Designing a minibinder against a Streptomyces phage integrase family protein

The site on this phage integrase family protein, from an unclassified Streptomyces, poses a mixed chemical problem. An extended N-terminal segment exposes backbone groups that need hydrogen-bond partners, while the neighboring helices and loops present hydrophobic side chains interspersed with arginines. An 81-residue minibinder has to meet both kinds of surface with one small fold.

Target sequence, possibly a single domain of the protein: MTQVEQPANLNRWTDSAARLITLILIRCGLRVSDACTIQFDCLLHDGQGAPYLRYFNKMSREAAVPIDEEIETEIRAQQQRILQRWPDGNPHLFPRLKGNADGTRHSYR

Starting binder: GPITTITVPLSHFVRKGRNYHAEVRLSSETLEDIEENGELTLTIEDADEDIEWDVFLSVYEDENGEHWLLIIISRADEDDQ

Modelled complex:
């Protein structure tokens, strides 16, 4: 029997950032590492106003996926939470996860 | 307290795009132990030992008040090509 063991940290959906990452993973299908490294300025809109989530893959290639209104709203709420914590801004939508690329726990600076 | 080990067979994971998802019900005692330590050990039975996984763990409460550990993994060694 082959087994894989990893230490991992627990995230709770009552943490708004953890819930948002979970929704992105479930609904948008980004890899764990790509979702954890989403940039702060990640919202795009097409010529009809439809929202998209911009991200960069492991090859640093830009990609975008369509998102629903709930995810757009939660992203904007997360951006506001980051600006409250870092009034001068932060390049990451999930700042703590930038330093933890294995995606076991999101983190904030 | 000792670090809690959660063991899940690979066959319990469902593929969704590049990610694999599994859910495990957590008793209140198990959740309290995990939260007190701040970490857990995840064992995936019958998984290929040579594959590196990026792991994201989250806990949610369902409509019946039961807690579930949502396990989302993706292969760390795959290229996007």
């Amino acid at each position: 029997m082959t087994q894989v063991e990893q230490p991992a940290n627990l995230n709770r959906w009552t943490d708004s950032a953890a819930r948002l990452i979970t929704l992105i993973l479930i609904r948008c299908g980004l890899r764990v590492s790509d979702a954890c490294t989403i940039q702060f300025d990640c919202l795009l809109h097409d010529g009809q106003g439809a929202p998209y989530l911009r991200y960069f893959n492991k090859m640093s290639r830009e990609a975008a996926v369509p998102i629903d209104e709930e995810i757009e709203t939660e992203i904007r709420a997360q951006q506001q939470r980051i600006l409250q914590r870092w009034p001068d801004g932060n390049p990451h939508l999930f700042p703590r996860l930038k330093g933890n690329a294995d995606g076991t726990r999101h983190s904030y600076r | 307290g000792p670090i809690t080990t959660i063991t899940v067979p690979l066959s319990h994971f469902v593929r969704k795009g590049r990610n694999y998802h599994a859910e495990v019900r957590l008793s209140s005692e198990t959740l309290e132990d995990i939260e007190e330590n701040g970490e857990l050990t995840l064992t995936i039975e019958d998984a290929d030992e040579d594959i590196e996984w990026d792991v994201f763990l989250s806990v949610y409460e369902d409509e019946n008040g039961e807690h579930w550990l949502l396990i989302i993994i993706s292969r760390a060694d795959e290229d996007d090509q």

All structures here are predictions, and every binding outcome is computed from them rather than measured. Each candidate mutates the working design, the best binder up to that point. Mutations always refer to the binder, and target residues are identified as such.

1. Asn19→Leu changes a strand 3 residue that hydrogen-bonds to the backbone of target Leu30, and Tyr60→Met replaces a strand 5 ring lying against target Trp13. Predicted binding is greatly reduced. The model cannot place this candidate reliably, so there are no new contacts to interpret, and either mutation could be responsible.

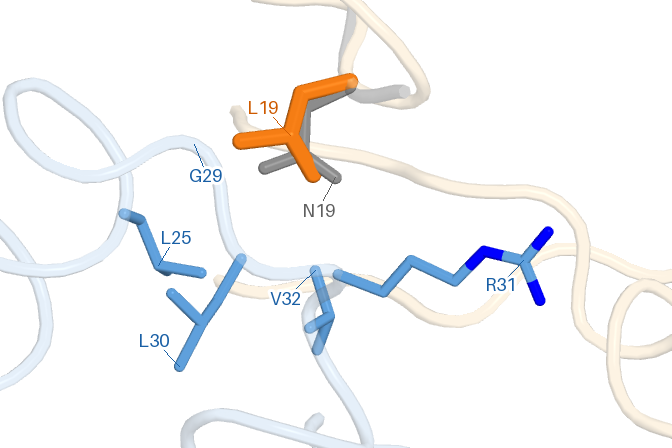
Asn19→Leu overlaid on the working design's pose near target Leu25, Gly29 and Leu30, with the old side chain gray, the new one orange and target residues blue. These views use one predicted model apiece and draw its polar contacts as dashes; some don't hold up in repeat predictions, and the text doesn't count them.

2. Asn19→Leu, again at the partner of target Leu30, is paired with Thr43→Leu in strand 4, where threonine touches target Gln3 and Glu5. The candidate comes out behind in the prediction. Leu19 rests against target Leu25, and Leu43 keeps only the contact with target Glu5. A leucine side chain cannot hydrogen-bond, so the new packing may not repay the lost bond, although the two mutations are not separated.

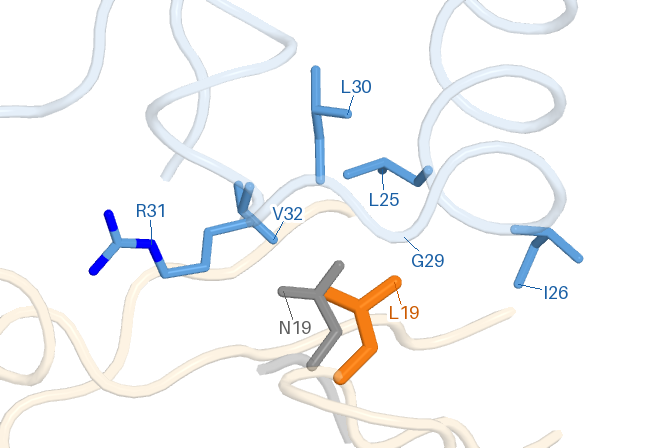
Asn19→Leu among target Leu25, Ile26, Gly29 and Leu30.

3. Glu49→Lys reverses a loop charge lying against target Thr2, and Asp79→Ala trims a tail residue with no consistent partner. Predicted binding is essentially unchanged, and the starting binder remains the working design. Lys49 only grazes target Thr2 and Val4, and Ala79 stays unengaged, suggesting that neither acid contributes much here.

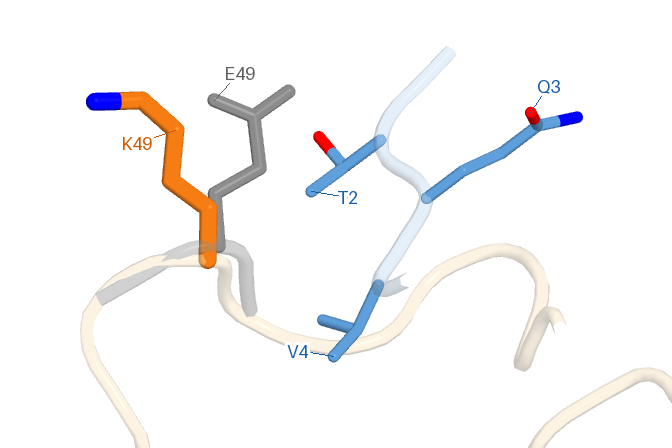
Glu49→Lys beside target Thr2, Gln3 and Val4.

4. Leu57→Tyr alters a strand 5 residue that contacts target Ala8 and bonds through its backbone to target Asn11. Leu70→Met alters a strand 6 residue in slight contact with target Trp13, Thr22 and Ile26. The pair is computed to be about neutral and is not kept. Tyr57 retains the Ala8 contact and one hydrogen bond to Asn11, while Met70 remains peripheral, so both positions appear to allow some variation.

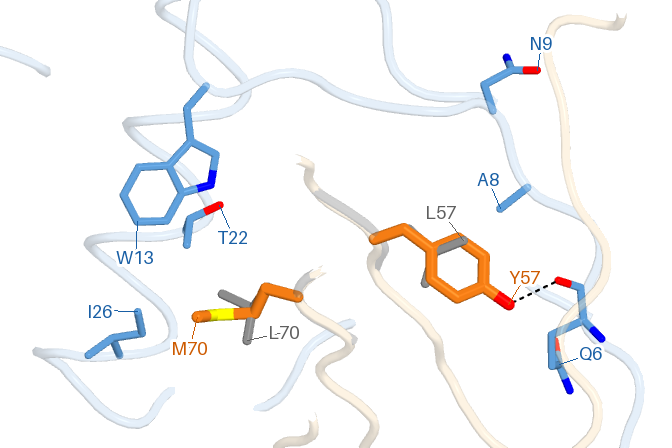
Leu57→Tyr and Leu70→Met with target Ala8, Trp13, Thr22 and Ile26.

5. His21→Gln replaces a strand 3 ring resting on target Ile26. Val59→Thr adds a hydroxyl to a strand 5 residue that touches target Leu10 and pairs with the backbone of target Asn11 and Trp13. The candidate comes out roughly level in the prediction and is set aside. Gln21 hardly reaches the target, Thr59 has no lasting contact, and binder Ala47 and Ser58 lose hydrogen bonds. The contacts do not explain why these losses cost so little.

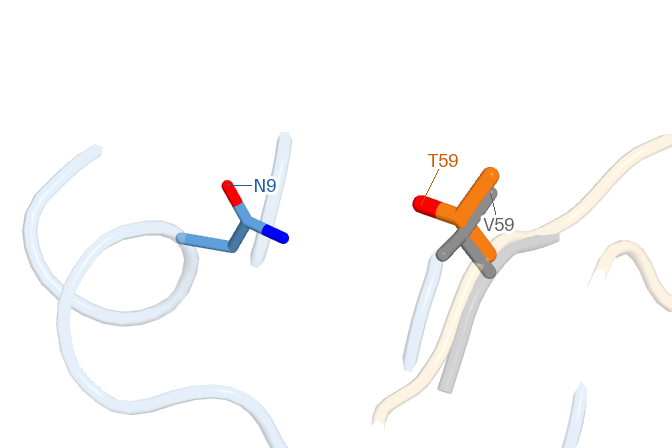
Val59→Thr near target Asn9, with the earlier binder overlaid on the new pose.

6. Asn19→Lys and Thr43→Arg put positive charges in place of the amide bonded to target Leu30 and the threonine against target Gln3 and Glu5. Together they are predicted to weaken binding severely. No dependable binding geometry emerges. Every replacement of Asn19 so far has fallen behind, which suggests that its short amide matters, though each came with another mutation.

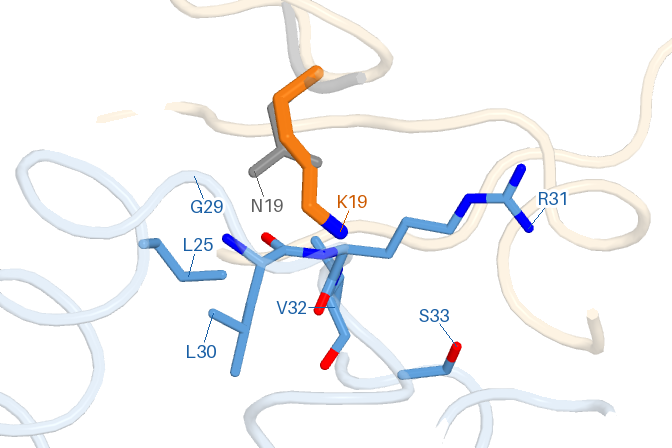
Asn19→Lys overlaid on the working design's pose near target Leu30, Arg31 and Val32.

7. Arg18→Asn removes a loop charge pressed against the likewise positive target Arg31, and Thr43→Lys changes the neighbor of target Gln3 and Glu5. This candidate comes out far ahead in the prediction and becomes the working design. Asn18 still touches Arg31 and now makes a backbone hydrogen bond with target Gly29, while Lys43 forms a salt bridge with target Glu5. Binder Asn19 adds a bond to the backbone of target Leu25, and binder Lys16 meets target Arg27. Relief of repulsion probably lets the loop settle, and the new charge pair may also help, but their shares are unknown.

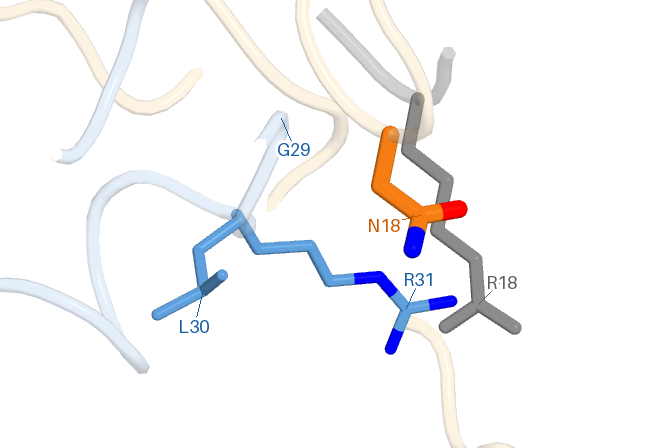
Arg18→Asn beside target Gly29, Leu30 and Arg31.

8. Glu35→Phe replaces the helix 1 acid that forms a salt bridge with target Arg12, and Ile73→Trp enlarges a strand 6 residue that brushes target Val32. The combination is computed to be strongly unfavorable. Phe35 lies against target Leu10 and Arg12 but offers no opposite charge, and Trp73 gains no firmer contact. The lost salt bridge is a plausible cause, although tryptophan's bulk could also strain the binder.

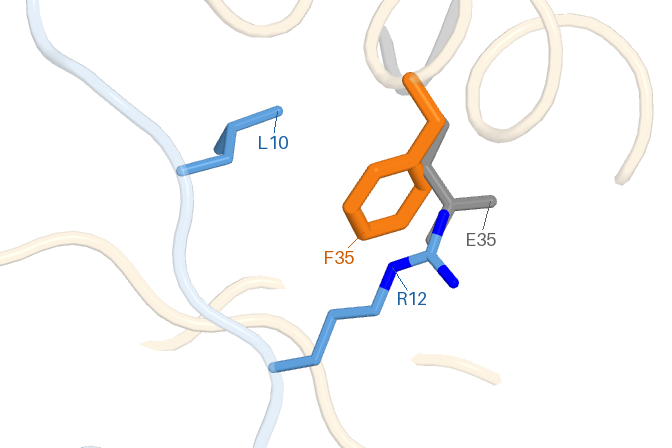
Glu35→Phe with target Leu10 and Arg12.

9. Leu42→Gly removes a strand 4 side chain where the backbone pairs with target Gln6. Ile72→Thr makes a strand 6 contact with target Leu25 and Ile26 smaller and more polar. These mutations are expected to reduce affinity. Thr72 keeps only Leu25, and the strand pairing slips by two residues, so binder positions 40, 42 and 44 now bond to target Gln6, Val4 and Thr2. Glycine's flexibility may loosen the register, while threonine may cover the hydrophobic helix face less well.

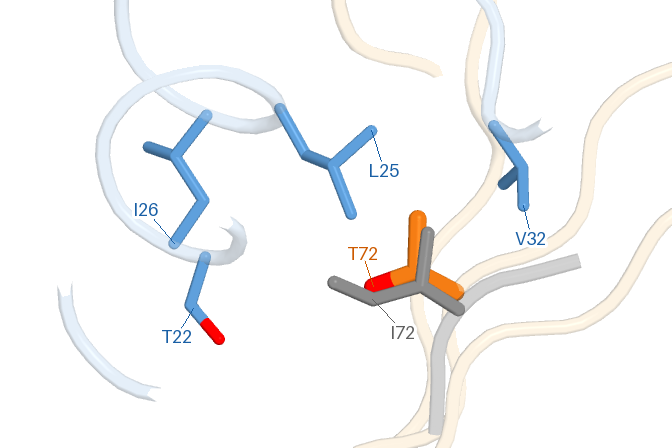
Ile72→Thr near target Thr22, Leu25, Ile26 and Val32.

10. Lys43→Arg exchanges the base paired with target Glu5. Ala47→Leu enlarges a loop residue that touches target Val4 and shares a backbone hydrogen bond with target Thr2. Predicted binding holds about steady, and neither mutation is carried forward. Both new residues preserve those interactions, suggesting that either base serves at position 43 and that position 47 has room for leucine.

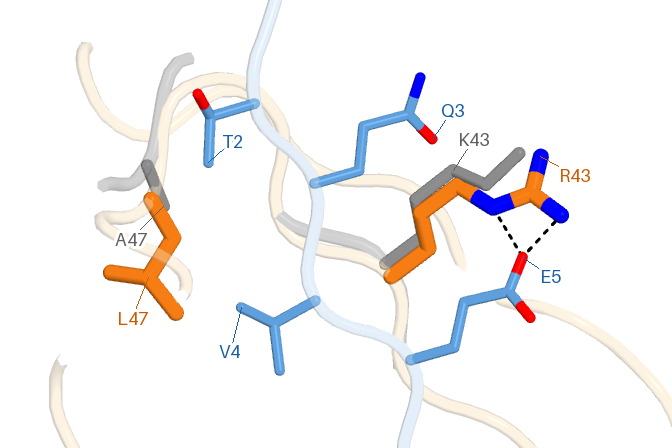
Lys43→Arg and Ala47→Leu along target Thr2, Gln3, Val4 and Glu5.

11. Glu35→Asp shortens the acid paired with target Arg12, and Ala47→His places a polar ring at the contact with target Thr2 and Val4. The candidate falls far behind in the prediction. Neither new residue holds a consistent contact. Aspartate may be too short to reach the arginine, which would fit candidate 8, but the disturbed loop at position 47 could also contribute.

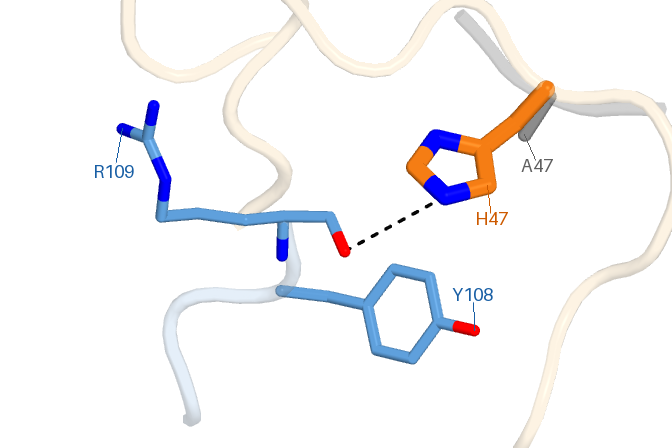
Ala47→His near target Tyr108 and Arg109, with the earlier binder overlaid on the new pose.

12. Ala47→Arg changes the same partner of target Thr2 and Val4, and Gln81→Lys changes the terminal residue, whose backbone bonds to target Arg61. Predicted binding is reduced. Both positions disengage from the target. Added positive charge may suit this arginine-rich protein poorly, but the contacts show no specific repulsion.

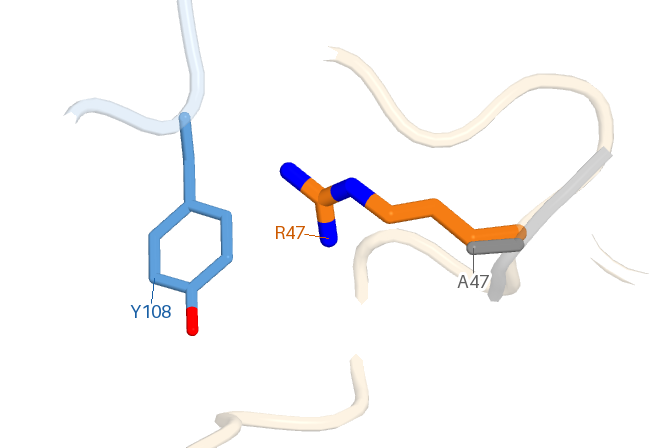
Ala47→Arg near target Tyr108, with the earlier binder overlaid on the new pose.

13. Ala47→Val adds branching beside target Thr2 and Val4, while Leu57→Phe puts a ring at the contact with target Ala8 and Asn11. A large loss of affinity is expected. The binder shifts on the target, both residues lose their partners, and binder Asn18 and Asn19 give up their bonds to target Gly29 and Leu25. Size alone is an unlikely explanation, since Leu47 and Tyr57 are tolerated in other candidates. Valine's branching close to the backbone might distort the loop, but the cause is unresolved.

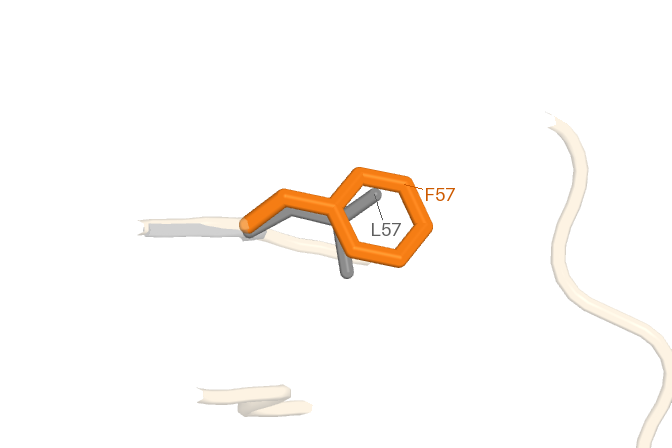
Leu57→Phe with the earlier binder overlaid on the new pose and no target residue near enough to draw.

14. Phe56→Met replaces a strand 5 ring surrounded by target Asn11, Ile21, Leu25, Val32 and Tyr108. Asp80→Val changes a tail acid that skims target Arg31, Asn57 and Met59. The pair is predicted to weaken binding greatly. Met56 retains the three aliphatic partners and reaches target Trp13, but binder Ser58 loses its contacts with target Asn11 and Trp13, and Val80 only grazes Arg31. A flexible chain probably fills this pocket less well than a rigid ring, though removing the acid may matter too.

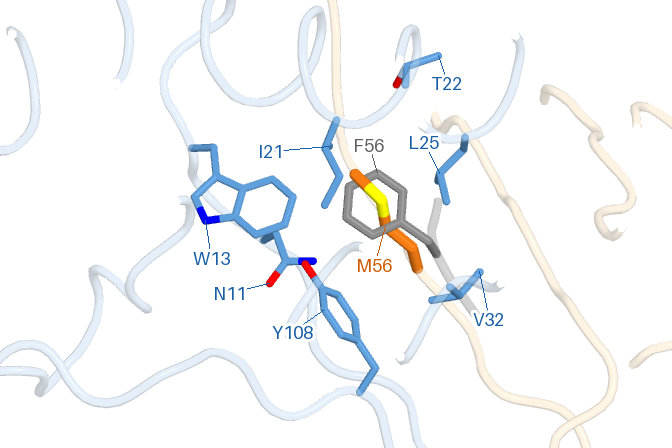
Phe56→Met among target Asn11, Trp13, Ile21, Leu25, Val32 and Tyr108.

15. Glu45→Asp shortens a strand 4 acid at the edge of target Thr2 and Gln3, and Asp80→Glu lengthens the one near target Arg31, Asn57 and Met59. Computed binding is about the same, so the working design stands. Asp45 gains a hydrogen bond to Gln3, while Glu80 only brushes Arg31. Both charges are conserved, and a peripheral hydrogen bond may add little because it competes with water.

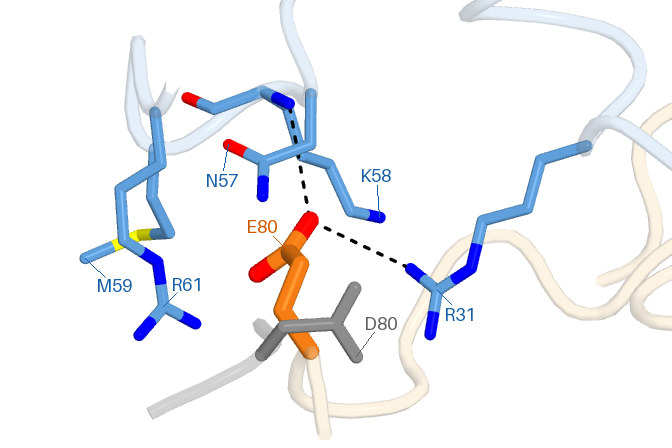
Asp80→Glu near target Arg31, Asn57, Lys58, Met59 and Arg61.

16. Ile3→Leu changes a loop residue with no regular target contact. Ser58→Val replaces a strand 5 residue that touches target Asn11 and hydrogen-bonds to target Trp13 and Thr22. Predicted binding is improved, and both mutations are kept. Val58 nestles against target Arg12, Trp13 and Thr22, and binder Gly38 gains a backbone bond with target Leu10. Valine favors strand geometry, and its nonpolar packing may outweigh the lost hydroxyl bonds. Leu3 only skims target Pro7, but its contribution cannot be excluded.

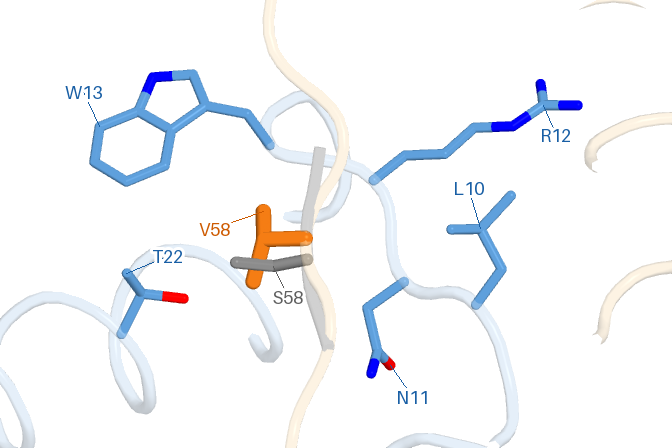
Ser58→Val with target Asn11, Arg12, Trp13 and Thr22.

Candidate 16 is the best design overall, carrying Ile3→Leu, Arg18→Asn, Thr43→Lys and Ser58→Val. It comes out far ahead of the starting binder in the prediction, with a confidently modelled interface.

Final binder: GPLTTITVPLSHFVRKGNNYHAEVRLSSETLEDIEENGELTLKIEDADEDIEWDVFLVVYEDENGEHWLLIIISRADEDDQ

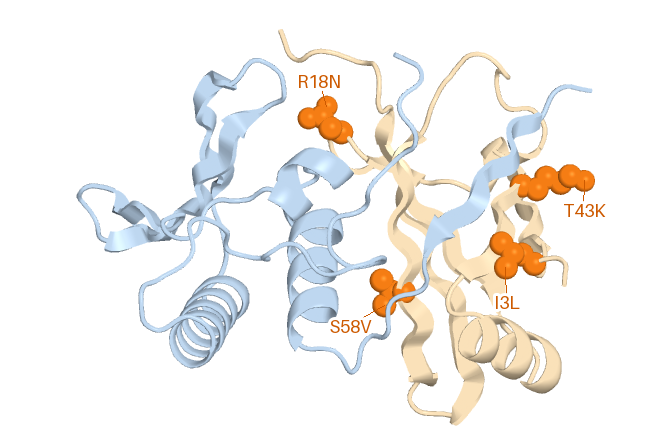
The final complex, with the target pale blue, the binder pale orange and side chains that differ from the start as orange spheres.

The predictions favor a binder that pairs its backbone with the target's N-terminal segment, through binder positions 38, 40, 42, 44 and 46 along target Thr2 to Leu10, and positions 57 and 59 at target Asn11 and Trp13. Beside this pairing they favor nonpolar cover: a ring at binder position 56 against target Ile21, Leu25 and Val32, valine at 58 against target Trp13 and Thr22, and isoleucine at 72 against target Leu25 and Ile26.

At the polar margins, they favor short neutral amides at binder positions 18 and 19 by the target's Gly29 to Arg31 loop, an acid with glutamate's reach at 35 for target Arg12, and a base at 43 near target Glu5, although the final model shows packing there without the salt bridge. Because all mutations come in pairs, these individual preferences remain inferences. On the same basis, the predictions argue against a positive charge facing target Arg31, loss of binder Asn19 or Glu35, glycine within strand 4, and histidine, arginine or valine at binder position 47.